The binder covered an exposed strand on the TubC N-terminal docking domain-containing protein from Pseudomonadota, along with the hydrophobic patch beside it and a rim of basic residues. All structures and binding outcomes described here were computed predictions, not measurements.

Target sequence: MNAIEIIKELRGQNFTVKADGDYLELSPPEKITDELINRLKKHKPAIIAELKREERRNKVLAILADNPSTSRAIIADVDSDPDNVILTIAIRDQYSFEMTIPKAKYDAFILLELIEKGSLQ

Starting binder: PKSIKEEIVDIAEAILMAMPAPGVEITISHPDKPFALSMIVPAIDDPEARREFRREFREMLEEAERLIREERERRARQ

The predicted pose of the binder on its target:
């Protein structure tokens, strides 16, 4: 069972699940059993990574929601991965996707230029 | 006029060409569907590599669309 399925299962059982740095927070605490804790320990890094992906997606979708005339939005997460920048791109009413770019190759000014000129082929 | 799918592919290609690196991971996900589809992209330095990337990423977008439709149908049933 992968992290995405675990998160969906927990939310279906009315848990609130969130990542706080490297910590996994569950509520309400009275529903947490030792069995659940042991299951989550095995998958903790993957669950945290997926929750951070959701957070990035929600941020980029919020940009689109706040700017109705904009058809696409992008954010750069420079903090979640020590070796990579994670770009999250959303296109209005479609999907979002992430690209993991090595920090050695990332250039914020190049990215801004691409945004200003629109997408290049 | 350019389709939305082609727009998405064009954006990803432009980023890969402007910041070339081997082994870039691209992940598609959706708030309503418990999936993440990923591909690892080699450097797209030549026209053939760029065409191959565009074909593969387009196929991944089509798979994502199918998975999203399946999840929406499942939720509608409750």
């Amino acid at each position: 069972m992968n992290a995405i399925e675990i998160i969906k299962e927990l939310r279906g059982q009315n848990f609130t699940v969130k990542a706080d740095g490297d910590y996994l927070e569950l509520s309400p605490p009275e529903k947490i059993t030792d069995e659940l804790i042991n299951r989550l320990k095995k998958h903790k890094p993957a669950i945290i990574a997926e929750l951070k992906r959701e957070e990035r997606r929600n941020k980029v979708l919020a940009i689109l929601a706040d700017n109705p005339s904009t058809s696409r939005a992008i954010i750069a997460d420079v903090d979640s991965d020590p070796d990579n920048v994670i770009l999250t791109i959303a296109i209005r009413d479609q999907y979002s996707f992430e690209m993991t770019i090595p920090k050695a190759k990332y250039d914020a000014f190049i990215l801004l230029e691409l945004i200003e000129k629109g997408s290049l082929q | 006029p350019k389709s939305i799918k082609e727009e998405i592919v064009d954006i990803a290609e432009a980023i890969l060409m402007a910041m070339p690196a081997p082994g870039v991971e691209i992940t598609i996900s959706h708030p309503d569907k418990p999936f993440a589809l990923s591909m690892i992209v080699p450097a797209i330095d030549d026209p053939e590599a760029r065409r191959e990337f565009r074909r593969e990423f387009r196929e991944m977008l089509e798979e994502a669309e199918r998975l999203i439709r399946e999840e929406r149908e499942r939720r509608a049933r409750q």

At the start, the binder's first helix lay across target L87, I91, F97 and M99. Its first strand made backbone hydrogen bonds to target E98 and T100, and its second helix rested against target Y95 and F97. Each mutant was compared with the template, meaning the best design up to that point.

Predicted affinity for D10→E + I11→V went up. In the first helix, I11 had only grazed the target, whereas the shorter valine settled against target R72, I91 and L120. Position 10 had no stable contact as either acid. Valine seemed the likelier contributor, though the changes were not tested apart, and both entered the template.

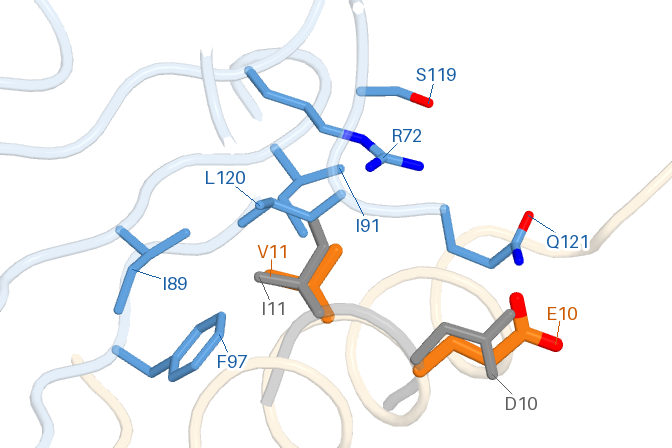
I11→V and D10→E, with old side chains in gray, new ones in orange, and target residues including R72, I91 and L120 in blue. Here and below, any dashes link polar atoms that lie close in one sampled model; a bond that most other predictions lack is treated as absent in the text.

Binding-wise, P20→L was predicted to be impaired. The proline, in the loop before the first strand, had brushed target K105, while leucine found no lasting partner. Binder A21 lost target P102, and binder E25 lost its backbone bond to target T100. Proline's rigid ring may have helped align the strand.

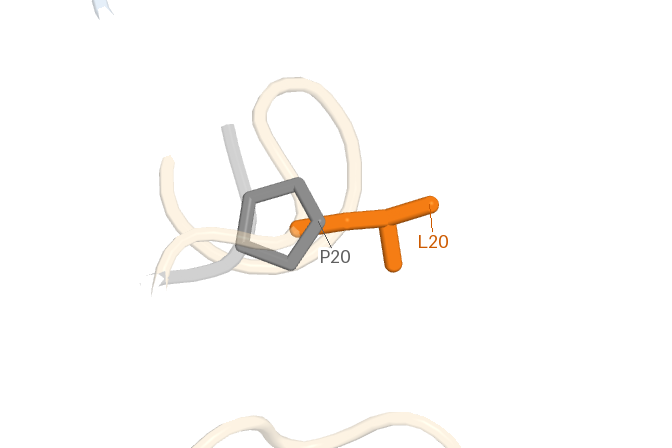
P20→L in the binder loop, with no target residue near enough to draw.

V11→T + P42→G came out as a possible no-op for modelled affinity. Threonine, similar to valine in shape but polar, kept target I91 and L120 while losing R72. Loop position 42 had no regular contact before or after. Neither change was kept.

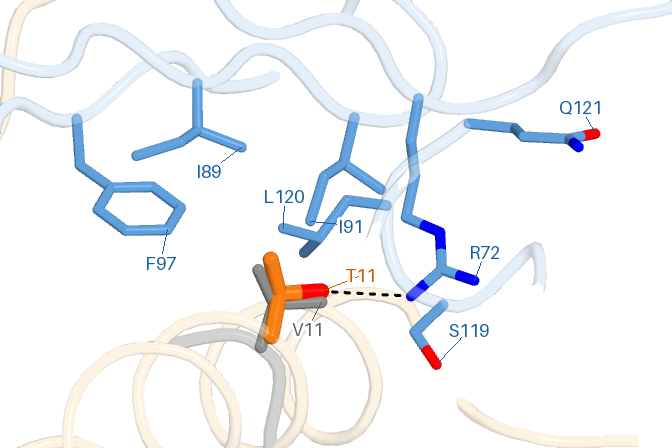
V11→T beside target R72, I91, F97 and L120.

For L16→W + R75→Y, the computed call was far worse. First-helix L16 had nestled against target M99, which tryptophan hardly reached, and binder A12 and F57 lost target M99 and F97, respectively. In the second helix, tyrosine removed a positive charge near target K8 but gained no partner. The bulky indole probably disturbed the central packing.

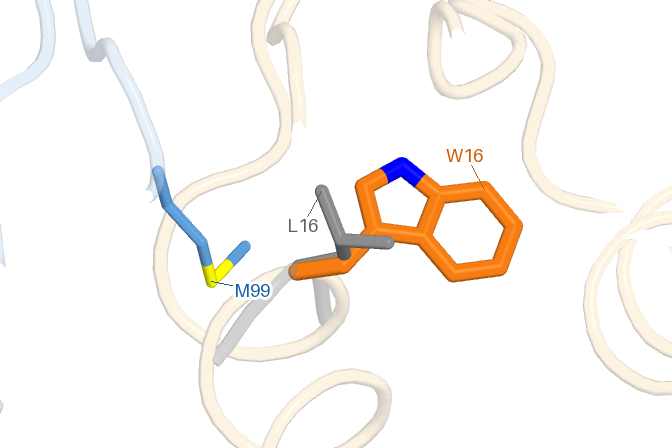
L16→W next to target M99.

Predicted affinity for M19→R + R75→K fell sharply. Loop residue M19 had leaned on target Y106, and binder R75 had sat near target K8. The mutant could not be placed reliably, so its contacts were unknown. Because lysine preserved the charge at 75, the likelier problem was arginine's charge in a largely hydrophobic site.

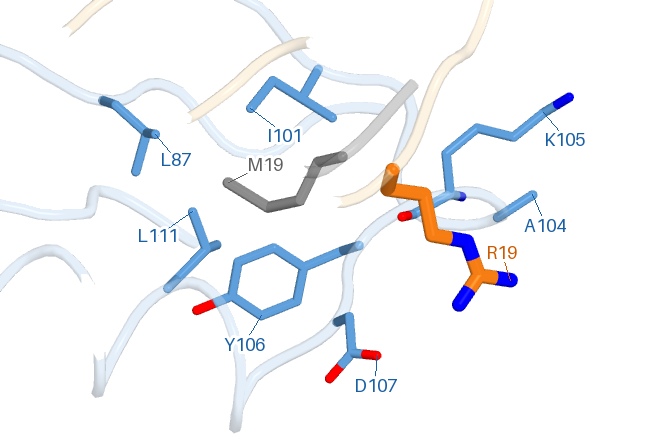
M19→R with target I101, K105, Y106 and L111.

Modelled binding was impaired by E7→A. This first-helix glutamate had formed salt bridges with target R72 and R92 and lain against target I91. Alanine kept only a faint contact with R72, and binder K2 and I4 also lost hold of target R92. The acid appeared to anchor this end of the helix to the basic rim.

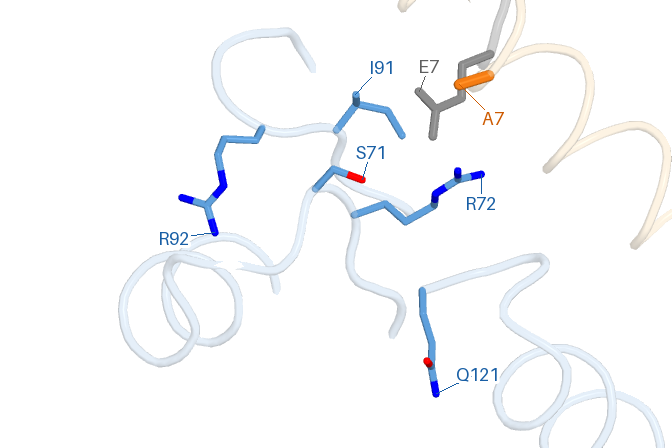
E7→A near target R72, I91 and R92.

I15→Y + P31→D was flagged for a large predicted loss of affinity. First-helix I15 had fitted among target I89, M99 and L120; tyrosine kept only M99 of these and reached L114. Loop residue D31 added a salt bridge to its existing partner, target R57, but binder E25 lost its backbone bond to target T100. A poorly fitting ring may have outweighed the new charge pair.

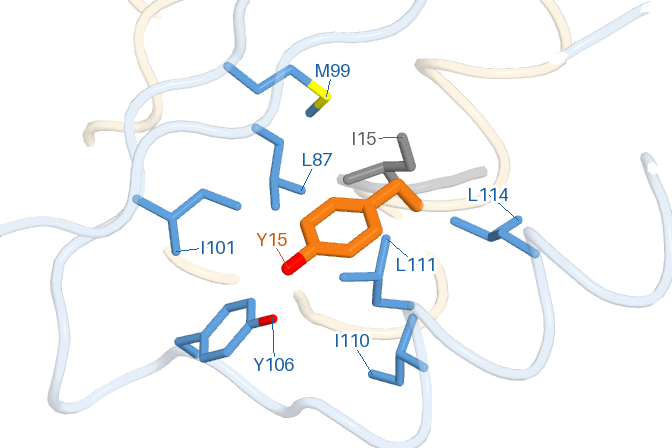
I15→Y among target L87, M99, L111 and L114.

For K33→A, the computed call was better, and the change joined the template. The loop lysine had no settled contact, alanine only skimmed target I4, and binder A21 lost target K105. These contacts did not explain the gain, although removing a positive charge might have suited a basic target surface.

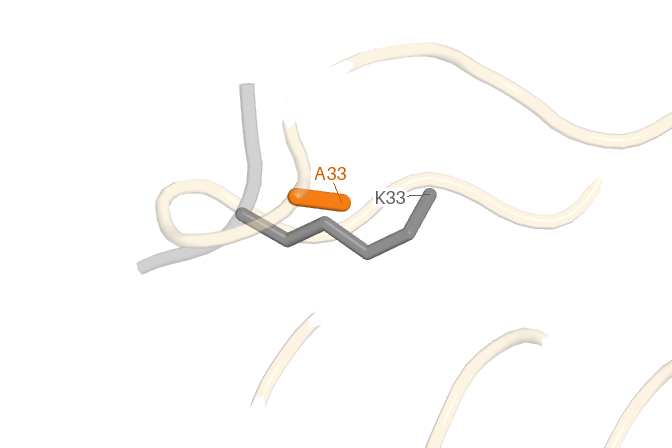
K33→A in a binder loop, with no target residue within drawing range.

Predicted affinity for V11→T + D32→E stayed about the same, and the template stood. Threonine again held target I91 and let go of R72, while loop position 32 lost a marginal contact with target K8. Both mutants containing T11 suggested that a small branched side chain sufficed there, even with a hydroxyl.

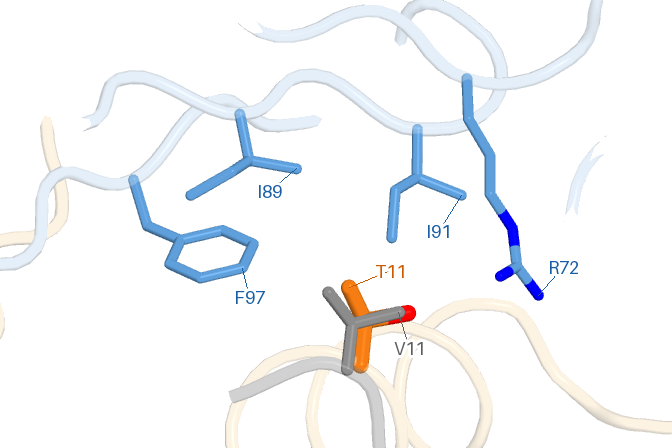
V11→T with target R72, I89, I91 and F97.

In binding terms, A12→V + I28→M was expected to be impaired. First-helix A12 had touched both target F97 and M99, but valine retained only M99. On the strand, methionine turned glancing contacts into packing with target Y95 and F97, while neighbouring binder S29 lost target R53. New contacts thus did not guarantee a better design, and neither change could be blamed alone.

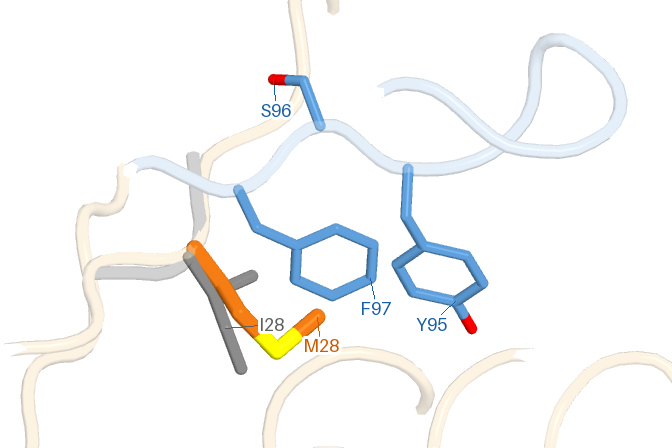
I28→M beside target Y95, S96 and F97.

P31→F + L61→A registered as a possible no-op for predicted affinity and was not carried forward. The loop phenylalanine met target L61 instead of proline's partner, R57. Shortening the binder's own L61, in the second helix, left little contact with target Y95. Either both changes were tolerated or their effects cancelled.

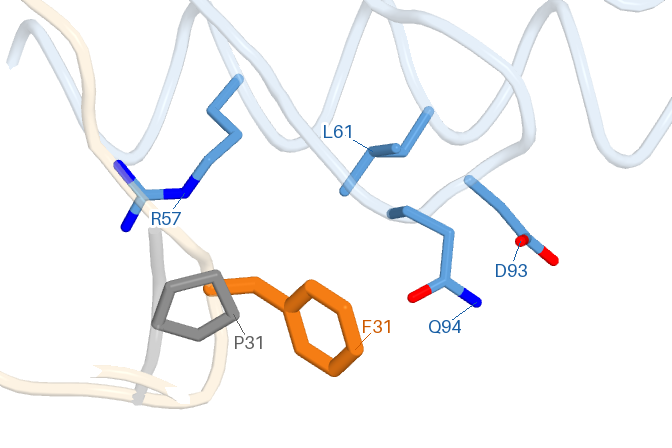
P31→F near target R57, L61 and Q94.

The computed call on E7→G + E71→R was worse. Glycine gave up the salt bridges to target R72 and R92. In the second helix, arginine replaced a salt bridge to target K8 with a like-charge encounter. Both changes plausibly weakened attraction to the rim, in keeping with E7→A, and glycine also tends to destabilize helices.

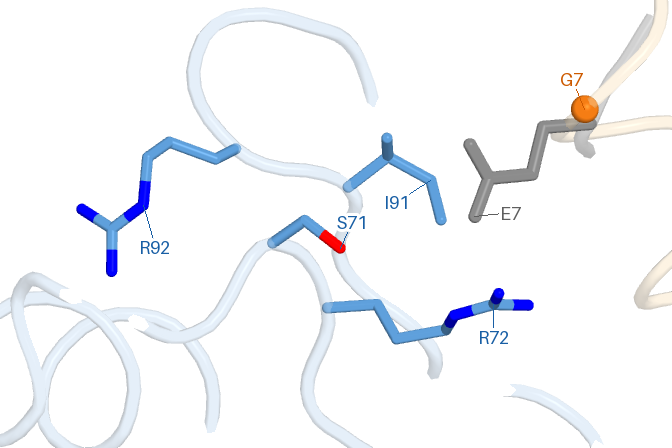
E7→G with target R72, I91 and R92.

Predicted affinity for I8→K + M19→F rose. In the first helix, lysine lost isoleucine's contact with target Y95 but kept I91 and F97 and formed a salt bridge with D93. Its long carbon chain could pack while its tip paired with the acid. At position 19, phenylalanine retained target I101, Y106, D107 and L111 and exchanged K105 for I110, a plausible fit for a hydrophobic ring. Both changes entered the template, their separate contributions unknown.

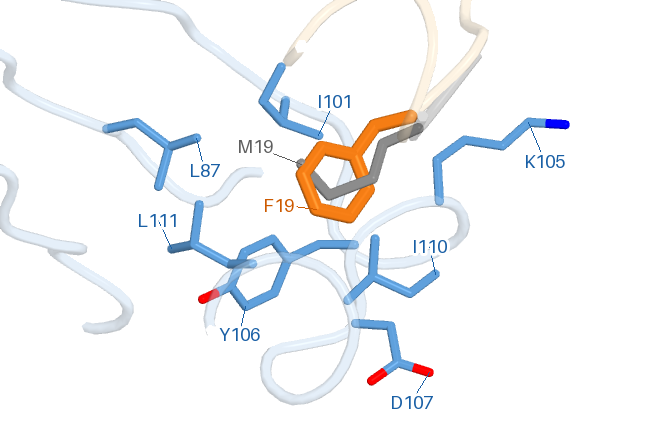
M19→F among target I101, Y106, I110 and L111.

Binding-wise, D32→F + P34→V was predicted to be severely impaired. Both loop residues had lightly touched target K8, with P34 also skirting target N2, I4 and E5. No dependable placement emerged for the mutant, and such faint contacts did not explain the loss. Replacing an aspartate and a proline may have altered the loop's shape.

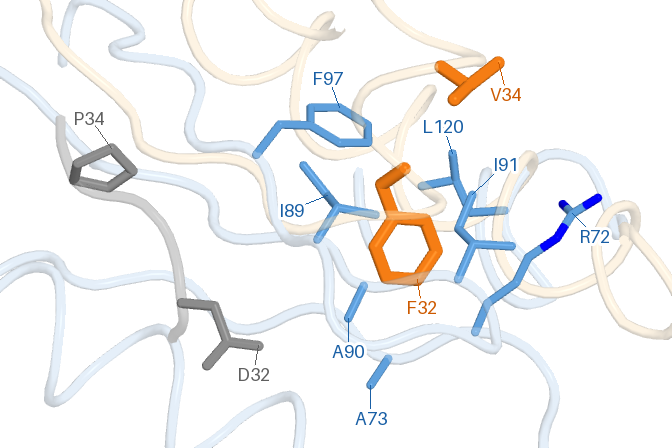
D32→F + P34→V laid onto the template's pose, with target R72, I89, I91 and F97.

I4→L + I26→F drew a flag for a large drop in modelled affinity. In the first helix, position 4 left target R92 and only grazed A104, hinting at a shifted binder. On the strand, phenylalanine kept isoleucine's partners, target F97 and M99, yet binder A12 and L16 both lost M99. The ring may have crowded the helix away, although the leucine could also have contributed.

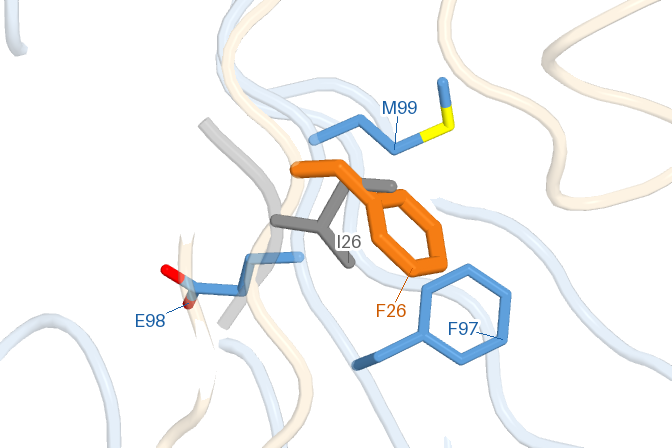
I26→F beside target F97, E98 and M99.

For A12→I + I15→L, the computed call was no real difference, so the template remained. Isoleucine at 12 kept target F97 and M99, while leucine at 15 held target I89 and M99 but lost L87 and L120. Position 12 could therefore take a larger residue in this setting, a reason not to blame size alone for the earlier A12→V + I28→M result.

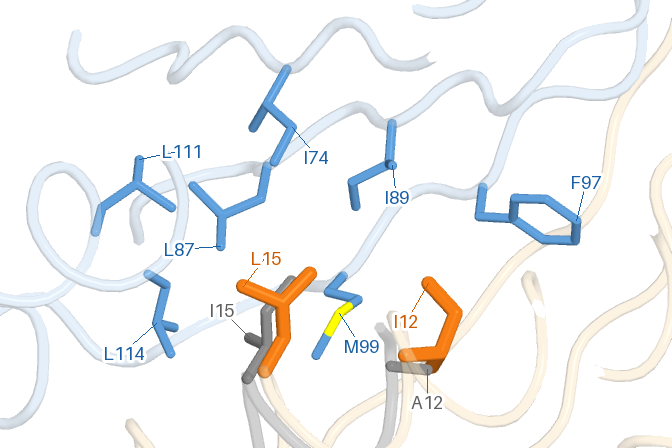
A12→I + I15→L with target L87, I89, F97 and M99.

Predicted affinity for A14→F dropped steeply. This first-helix alanine had made only slight contact with target L114, and the mutant had no trustworthy bound arrangement from which to read new contacts. There was probably too little room for a ring, since a light contact need not mean free space.

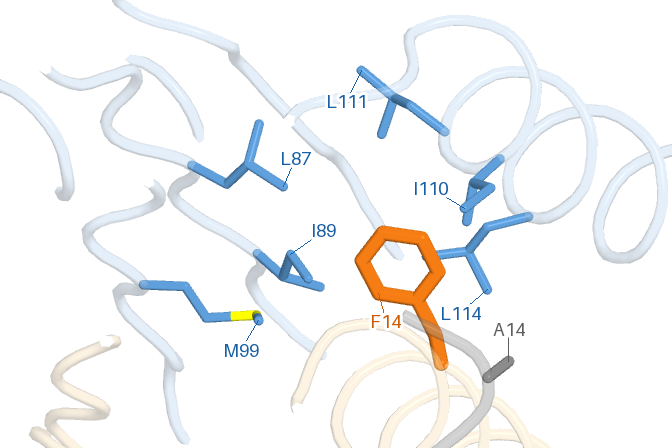
A14→F with target L87, I110, L111 and L114.

Modelled binding was essentially unchanged by E25→Q, which was not kept. Glutamine preserved the strand's backbone pairing with target T100 and added another hydrogen bond to that residue. The position seemed to work mainly through its backbone, with little need for the charge.

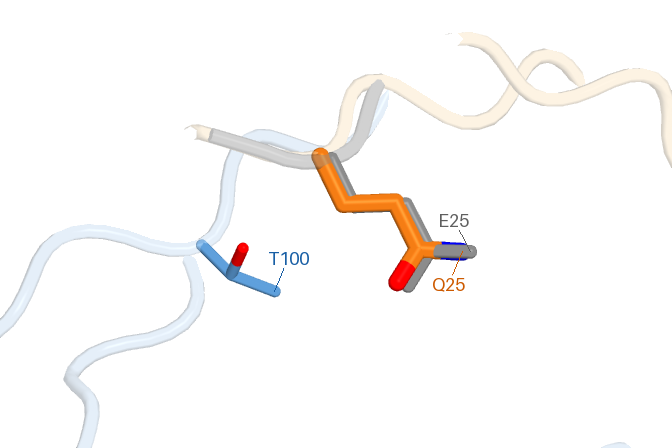
E25→Q next to target T100.

The best design overall carried I8→K + D10→E + I11→V + M19→F + K33→A. It was predicted to bind far better than the starting binder, with a confidently modelled interface.

Final binder: PKSIKEEKVEVAEAILMAFPAPGVEITISHPDAPFALSMIVPAIDDPEARREFRREFREMLEEAERLIREERERRARQ

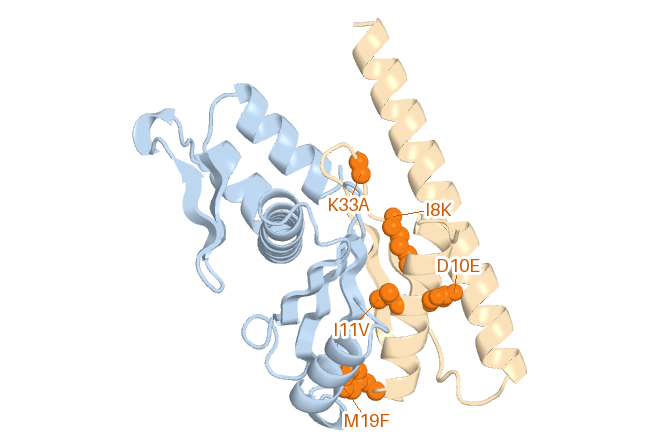
The whole final complex, with the target in pale blue, the binder in pale orange and side chains that differ from the start as orange spheres.

The predictions favored a closely fitted hydrophobic center, with binder V11 against target I91 and L120, and binder A12, I15, L16 and I26 gathered around target M99. Position 11 suited a small branched residue, 15 an aliphatic one, and 19 a large hydrophobe such as phenylalanine near target Y106 and I110. At the rim, they favored an acid at binder 7 for target R72 and R92, and the best design paired a lysine at 8 with target D93. Binder strand positions 25, 27 and 29 supplied backbone bonds to target T100, E98 and S96, while the binder's loops did better with proline at 20 and alanine at 33.

The predictions argued against removing the acid at binder 7 or placing a large ring at 14. Aromatics at 15, 16, 26 and 32 and arginine at 19 also looked best avoided, though each was seen only alongside a second change.